Researcher: The target is UDP-N-acetylglucosamine 2-epimerase from Xenorhabdus, possibly just one domain of it.

Target sequence: MLKLGFVIGTRPEAIKCAIPIIEMRKDERFDPIIISTGQHDEMLHSTLSVFGITADIDLKVMRERQTISGVTHRILEGLSKVPIIQEIDAIVVHGDTASTVAGALYGFQNRIPVIHIEAGLRSGNLYSPFPEEGNRRLVAQISSLHRPIF

Starting minibinder: SDAFVMKVPSVSLSYVSEEGDAEVVALNGVVDLAISLEAIEIYDEDDKLLARFDFKERKLTIFN

Backbone model:
């Protein structure tokens, strides 16, 4: 059984991943694990519930008065403490949020293959949209030693 | 039959080997993402294999 860690932090990420996860769960070869980061806790859980699914793991990283780097730090630390993290065969991230960056970075640093879906359109301005364009570039650069496409 | 397949508007697949060699494929445009017990594969709209991560060999291969 192949374990796929879906690292999801926001409602848009949940919407985009829900159907693939539901369809994948119909197949006994796959075990999609929903890892909610807690970046947008209430909206994320209610959205998953509309699709009839629930998070398998909730990192609950939300804090009052948190910074972008604080969120990213807590997601990385939370992922390292997931009991089944060493059983995850691939990490799936979607979009351009702090959860996206942290999930991708965790996989990179721990030699877990990372699937990044819908990276978003690249802008000519690193700070627009902020911080999303920066996040897109960071995830794109994680393994820059061999780039097949220019 | 042997893979779970989904169409995605863009995707990147990345992996870092034990030797520290990093491989990335990043694709704009609609592609097929195929996942099986053996591999993660990416196909273009013409069913041409663009990349494969083999779970057993733990190797990402990029095809041109």
């Amino acid at each position: 059984m192949l374990k796929l860690g879906f690292v999801i932090g926001t409602r848009p990420e949940a919407i985009k991943c829900a159907i693939p996860i539901i369809e994948m769960r119909k197949d006994e070869r796959f075990d999609p694990i929903i890892i909610s980061t807690g970046q947008h806790d209430e909206m994320l859980h209610s959205t998953l519930s509309v699709f009839g699914i629930t998070a398998d793991i909730d990192l609950k990283v939300m804090r009052e008065r948190q910074t972008i780097s604080g969120v990213t730090h807590r997601i990385l630390e939370g992922l390292s403490k997931v009991p089944i993290i060493q059983e995850i065969d691939a990490i799936v991230v979607h979009g351009d949020t702090a959860s996206t960056v942290a999930g991708a970075l965790y996989g990179f640093q721990n030699r877990i293959p990372v699937i990044h879906i819908e990276a978003g359109l690249r802008s000519g301005n690193l700070y627009s949209p902020f911080p999303e364009e920066g996040n897109r570039r960071l995830v794109a650069q994680i393994s820059s030693l061999h780039r097949p496409i220019f | 039959s042997d893979a779970f397949v989904m169409k995605v508007p863009s995707v990147s697949l990345s992996y870092v080997s034990e030797e520290g060699d990093a491989e990335v494929v990043a694709l704009n445009g609609v592609v097929d993402l195929a996942i099986s017990l053996e591999a993660i594969e990416i196909y273009d709209e013409d069913d041409k294999l663009l990349a494969r991560f083999d779970f057993k060999e733990r190797k990402l291969t990029i095809f041109n």

Modeller: Every structure and binding outcome here is computed rather than measured.

Researcher: What would you expect from giving the binder isoleucine in place of Phe4 and phenylalanine in place of Glu23?

Modeller: Roughly unchanged predicted binding, so the start remains our reference, the best design so far. On the first strand, the smaller Ile4 loses the target's Pro20 but keeps its Glu23, Met24 and Phe30, apparently enough hydrophobic contact. Phe23 finds no steady partner.

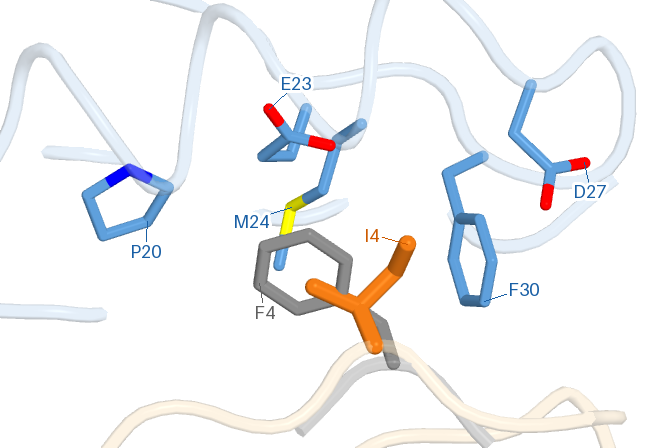
Isoleucine in place of Phe4 near Pro20, Glu23, Met24 and Phe30, with the old side chain gray, the new orange and target residues blue. In every panel, a dashed line is a polar contact in that particular model; the text follows the consensus of the predictions, so the two can differ.

Researcher: True or false: tryptophan in place of Ala3 and phenylalanine in place of Met6 would cost some binding.

Modeller: False; predicted binding is retained, and the reference stays. Phe6 reaches the target's Met24 as well as Pro20, but Phe4 loses Pro20, perhaps an even trade. Trp3 makes no lasting contact.

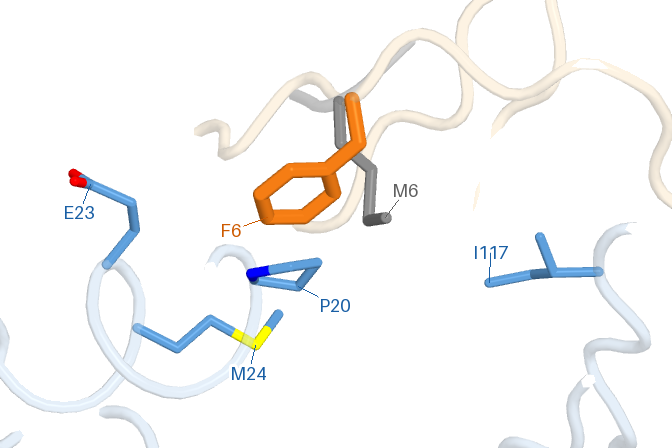
Phenylalanine in place of Met6, with target Pro20, Met24 and Ile117.

Researcher: How do asparagine in place of Asp2 and serine in place of Val16 alter recognition?

Modeller: Predicted recognition improves, making this the reference. Asn2 keeps the backbone hydrogen bond to the target's Arg29, and Ser16, like valine, rests against its Phe108. The contacts don't explain the gain or show which mutation supplies it.

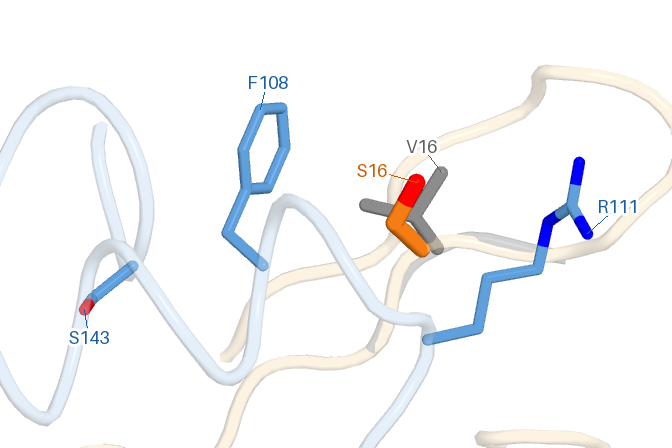
Serine in place of Val16, with target Phe108, Arg111 and Ser143.

Researcher: What about isoleucine in place of Val25 and valine in place of Ile35?

Modeller: Expect weaker binding. Ile35 sat against the target's Leu4, while the shorter valine only grazes it, possibly underfilling a hydrophobic patch. Position 25 offers little contact either way.

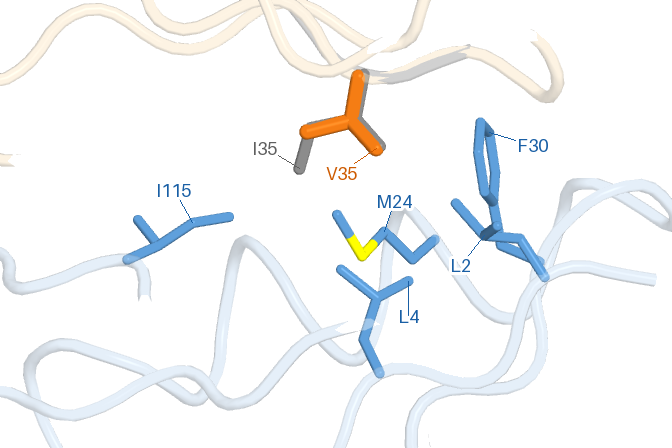
Valine in place of Ile35, with target Leu2, Leu4 and Phe30.

Researcher: Would arginine in place of Ala3 and serine in place of Phe4 cost binding?

Modeller: Yes, predicted binding falls sharply. Ser4 keeps the target's Met24 and Phe30 but loses its Pro20 and Glu23. Since isoleucine was tolerated, this site probably needs hydrophobic bulk. Arg3, brushing the target's positive Arg29, may contribute too.

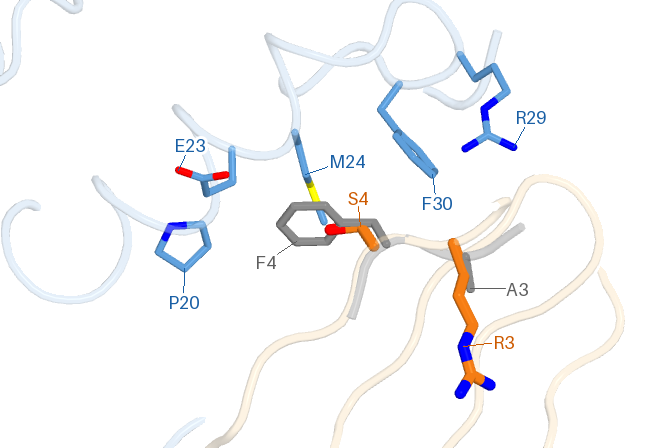
Serine in place of Phe4 and arginine in place of Ala3, with target Met24, Arg29 and Phe30.

Researcher: How does recognition respond to asparagine in place of Val24 and aspartate in place of Phe55?

Modeller: It is predicted to worsen greatly. Asn24 still meets the target's Ser143 and Ser144, but Asp55 loses the ring's contacts with target Leu2 and Asp89. A negative charge plausibly suits neither a hydrophobic neighbour nor an acidic one.

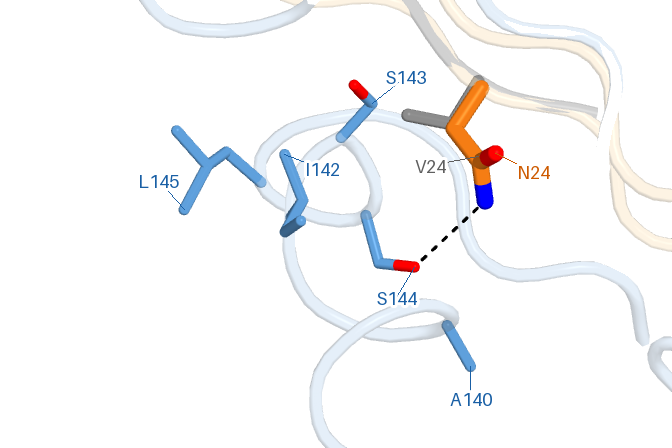
Asparagine in place of Val24, with target Ser143 and Ser144.

Researcher: What would you expect from aspartate in place of Glu18 and glutamate in place of Leu27?

Modeller: Much the same predicted binding, so neither is kept. Asp18 turns contact with the target's Arg111 into a salt bridge, and Glu27 reaches its Gly120. The cost of shedding water may offset the charge pairing.

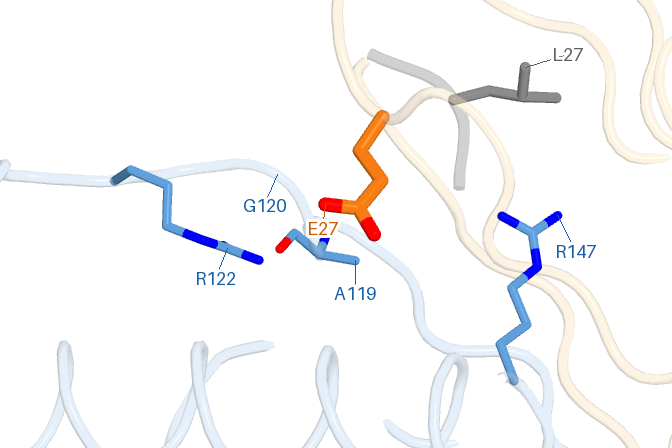
Glutamate in place of Leu27, with target Gly120 and Arg122.

Researcher: True or false: isoleucine in place of Leu50 and tyrosine in place of Phe63 would weaken binding.

Modeller: False; modelled binding holds, and the reference stands. Both are conservative mutations on strands, without steady target contact before or after.

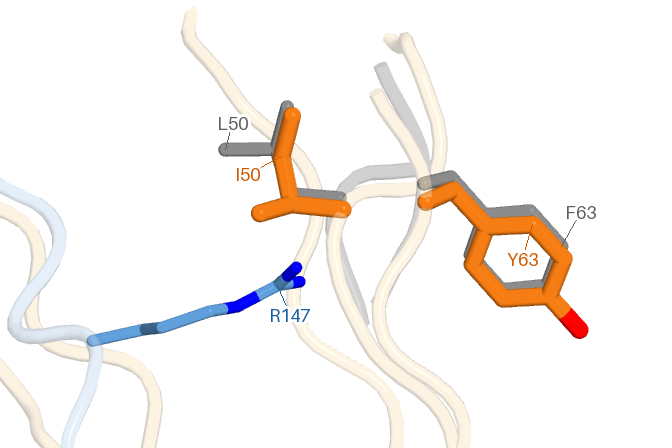
Tyrosine in place of Phe63 and isoleucine in place of Leu50, with target Arg147.

Researcher: How is recognition affected by lysine in place of Val8 and lysine in place of Ile62?

Modeller: It worsens in the prediction. Lys8 still lies against the target's Ile117, but brings charge to a hydrophobic contact. Lys62 loses a faint touch on target Arg147. Either could be responsible.

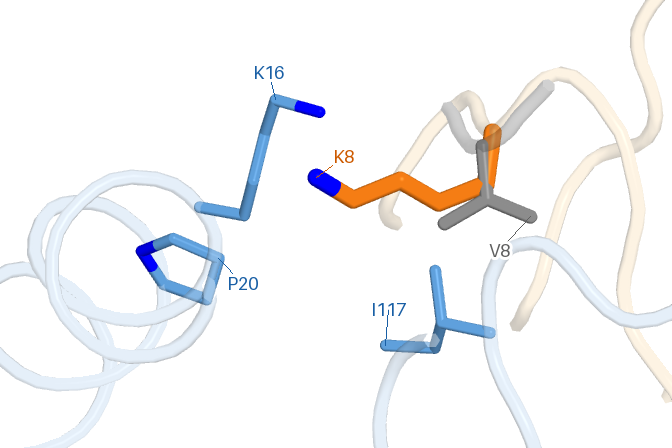
Lysine in place of Val8, with target Lys16, Pro20 and Ile117.

Researcher: What should arginine in place of Ala26 and leucine in place of Ile35 do?

Modeller: Expect weaker binding. Arg26 comes close to the target's Arg122, where like charges presumably repel. Leu35, branched differently, swaps the target's Leu4 for Phe30.

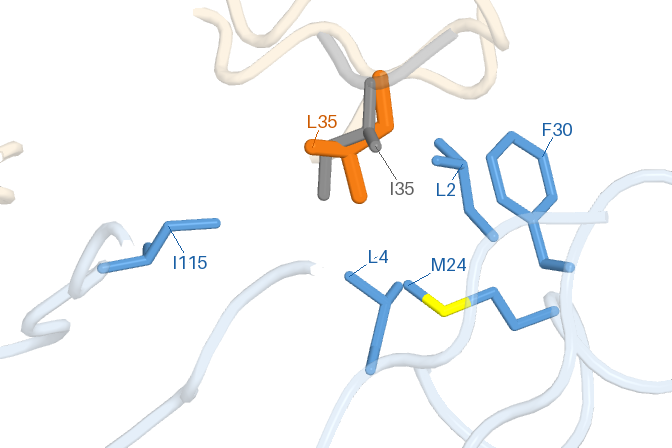
Leucine in place of Ile35, with target Leu4 and Phe30.

Researcher: Is binding lost with tyrosine in place of Val31 and alanine in place of Lys56?

Modeller: No, predicted binding rises, and this becomes the reference. Neither position steadily touches the target, before or after. Elsewhere, Met6 gains the target's Ile117 and Val24 loses its Ser143, so any benefit seems indirect.

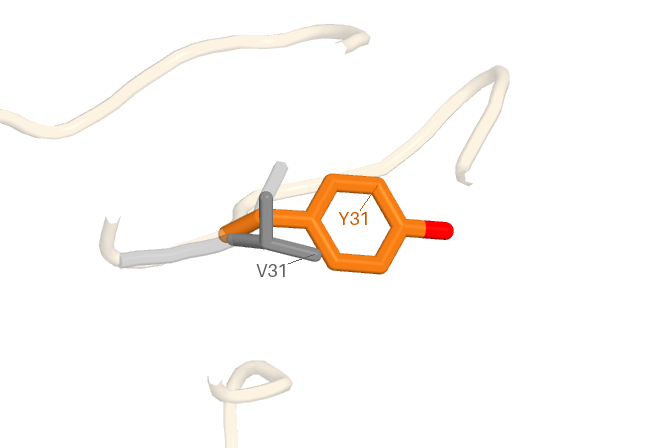
Tyrosine in place of Val31, with no target residue close enough to draw.

Researcher: How do phenylalanine in place of Ala3 and isoleucine in place of Tyr15 change recognition?

Modeller: Modelled recognition is far worse. From the second strand, Tyr15 spanned the target's Arg111 and Pro113. Ile15 reaches only Pro113, which the binder's Ile40 now loses. Phe3 merely skims target Arg29, so the missing tyrosine ring is the likelier cause.

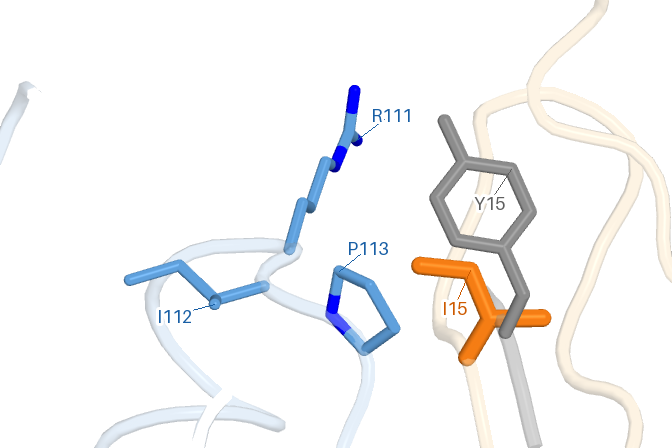
Isoleucine in place of Tyr15, with target Arg111 and Pro113.

Researcher: What would you expect with histidine in place of Ser10 and lysine in place of Glu18?

Modeller: Far weaker predicted binding, with no reliable placement of the binder. Ser10 hydrogen-bonded to the backbone of target Glu118 and Ala119, and Glu18 lay against its Arg111. Crowding by histidine or repulsion of lysine is plausible, but both are guesses.

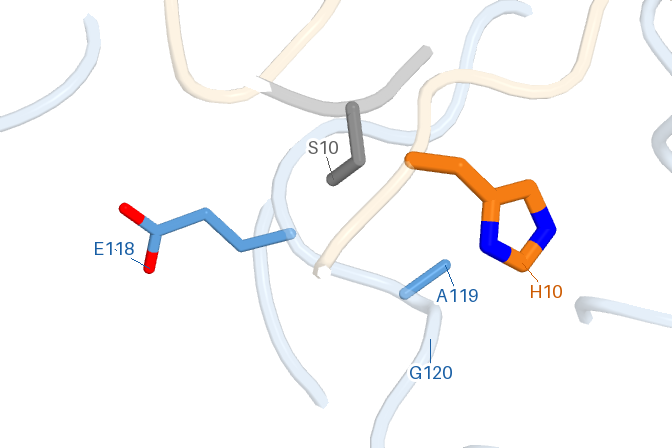
Histidine in place of Ser10, with target Glu118, Ala119 and Gly120.

Researcher: True or false: isoleucine in place of Phe4 and proline in place of Ser16 would cost binding.

Modeller: True, and the predicted loss is large. Ile4 again gives up the target's Pro20, which was tolerated earlier, so suspicion falls on Pro16. It still touches target Phe108, but proline lacks a backbone NH and may distort the strand that pairs with the target.

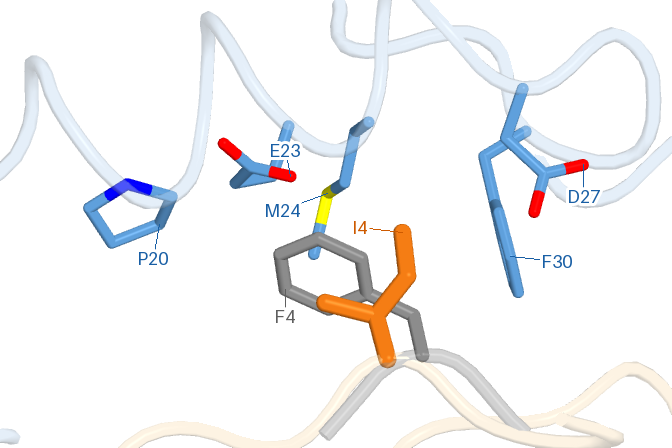
Isoleucine in place of Phe4, with target Pro20, Met24 and Phe30.

Researcher: How does recognition fare with isoleucine in place of Leu13 and isoleucine in place of Leu33?

Modeller: It is predicted to decline. Ile33 keeps the target's Ile115 and adds Ile117, but Ile13 loses its light touch on Ile115, and Ile40 leaves target Pro113. The altered branching may disturb the fit.

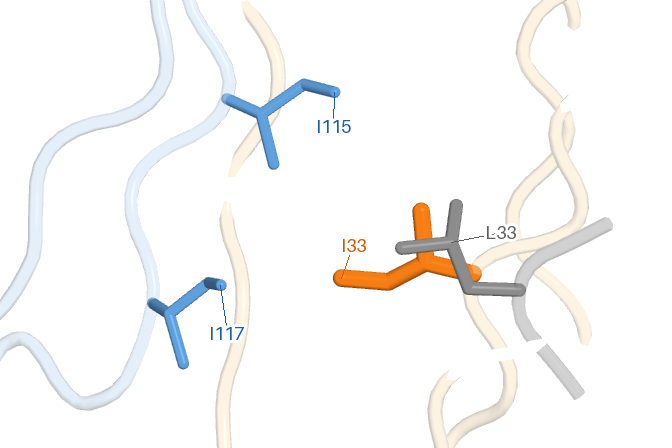
Isoleucine in place of Leu33, with target Ile115 and Ile117.

Researcher: What do you expect from asparagine in place of Ser17 and leucine in place of Ile35?

Modeller: Much weaker predicted binding. Asn17, like serine, hardly meets the target's Arg111. Leu35 trades light contacts across a hydrophobic patch for target Phe30 alone, while Phe4 loses target Pro20 and Met6 loses Ile117. Leucine may unsettle its neighbours, though no step tests it alone.

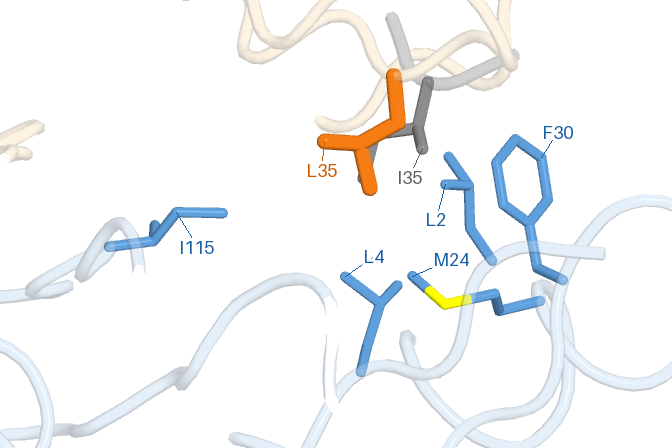
Leucine in place of Ile35, with target Leu2, Leu4 and Phe30.

Researcher: Would glycine in place of Glu18 and histidine in place of Phe55 reduce binding?

Modeller: Yes, heavily, in the prediction. Gly18 nearly lets go of the target's Arg111, and the more polar His55 keeps its Leu2 but loses Asp89. Both loop contacts shrink, so either may matter.

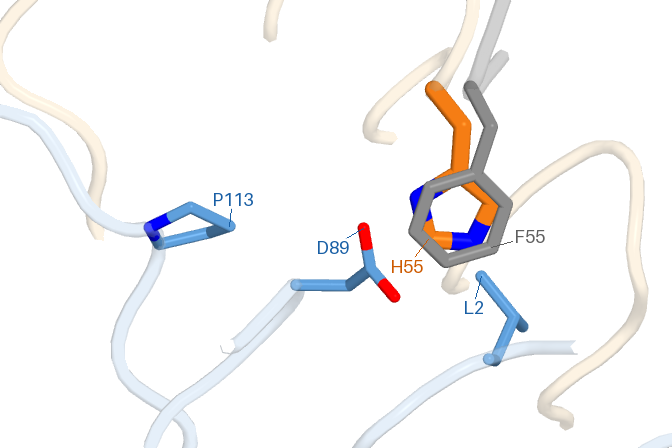
Histidine in place of Phe55, with target Leu2, Asp89 and Pro113.

Researcher: What happens to recognition with glutamate in place of Tyr15 and glutamine in place of Glu23?

Modeller: Predicted recognition drops steeply. Glu15 holds neither the target's Arg111 nor Pro113, and Ile40 again loses Pro113. Position 23 has no steady contact either way, suggesting that an opposite charge cannot replace tyrosine's ring beside Arg111.

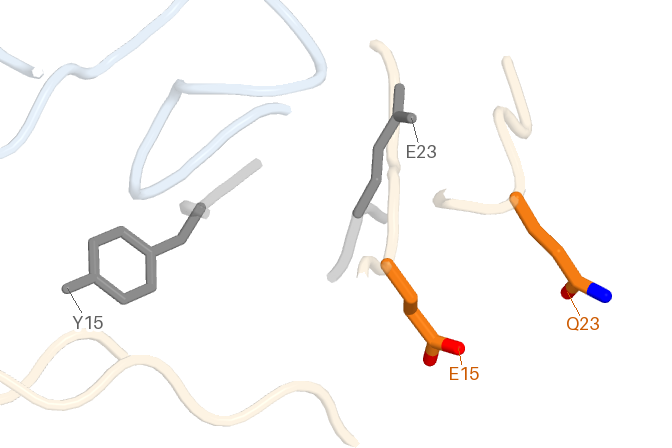
Glutamine in place of Glu23 and glutamate in place of Tyr15, with the old binder overlaid on the new pose and no target residue close enough to draw.

Researcher: What would you expect from proline in place of Glu23 and lysine in place of Leu27?

Modeller: Weaker predicted binding, despite new hydrogen bonds from Ser10 and Ser12 to the target. Pro23 just brushes target Ser144 and may strain its own strand, while Lys27 loses leucine's contact with target Gly120.

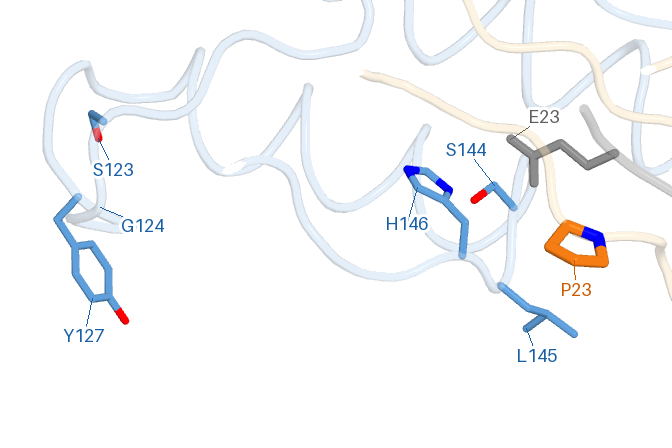
Proline in place of Glu23, with target Ser144, Leu145 and His146.

Researcher: Which design is best overall?

Modeller: The one carrying Asn2, Ser16, Tyr31 and Ala56. It is predicted to bind far better than the start, with a confidently modelled interface.

Final sequence: SNAFVMKVPSVSLSYSSEEGDAEVVALNGVYDLAISLEAIEIYDEDDKLLARFDFAERKLTIFN

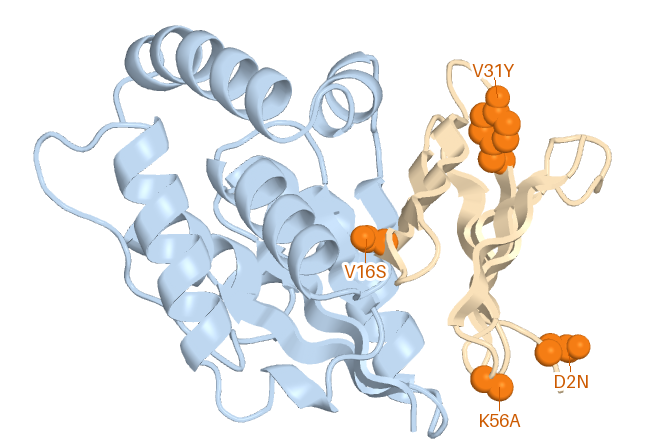
The final complex, with the target pale blue, the binder pale orange and side chains that differ from the start as orange spheres.

Researcher: What does this target want from a binder?

Modeller: The predictions favor backbone pairing, with the binder's Ser10, Ser12 and Ser14 bonded to the target's Glu118, His116 and Val114, surrounded by hydrophobic side chains. They favor bulk at binder position 4 against target Met24 and Phe30, tyrosine at 15 across Arg111 and Pro113, and phenylalanine at 55 against Leu2 and Asp89. The binder's Leu33, Ile35, Ile40 and Phe53 are best left in place, with an acidic residue at 18 near target Arg111.

They disfavor small or polar replacements for the rings at 4, 15 and 55, proline in strands, and positive charge beside the target's arginines. Since mutations came in pairs, each preference remains an inference.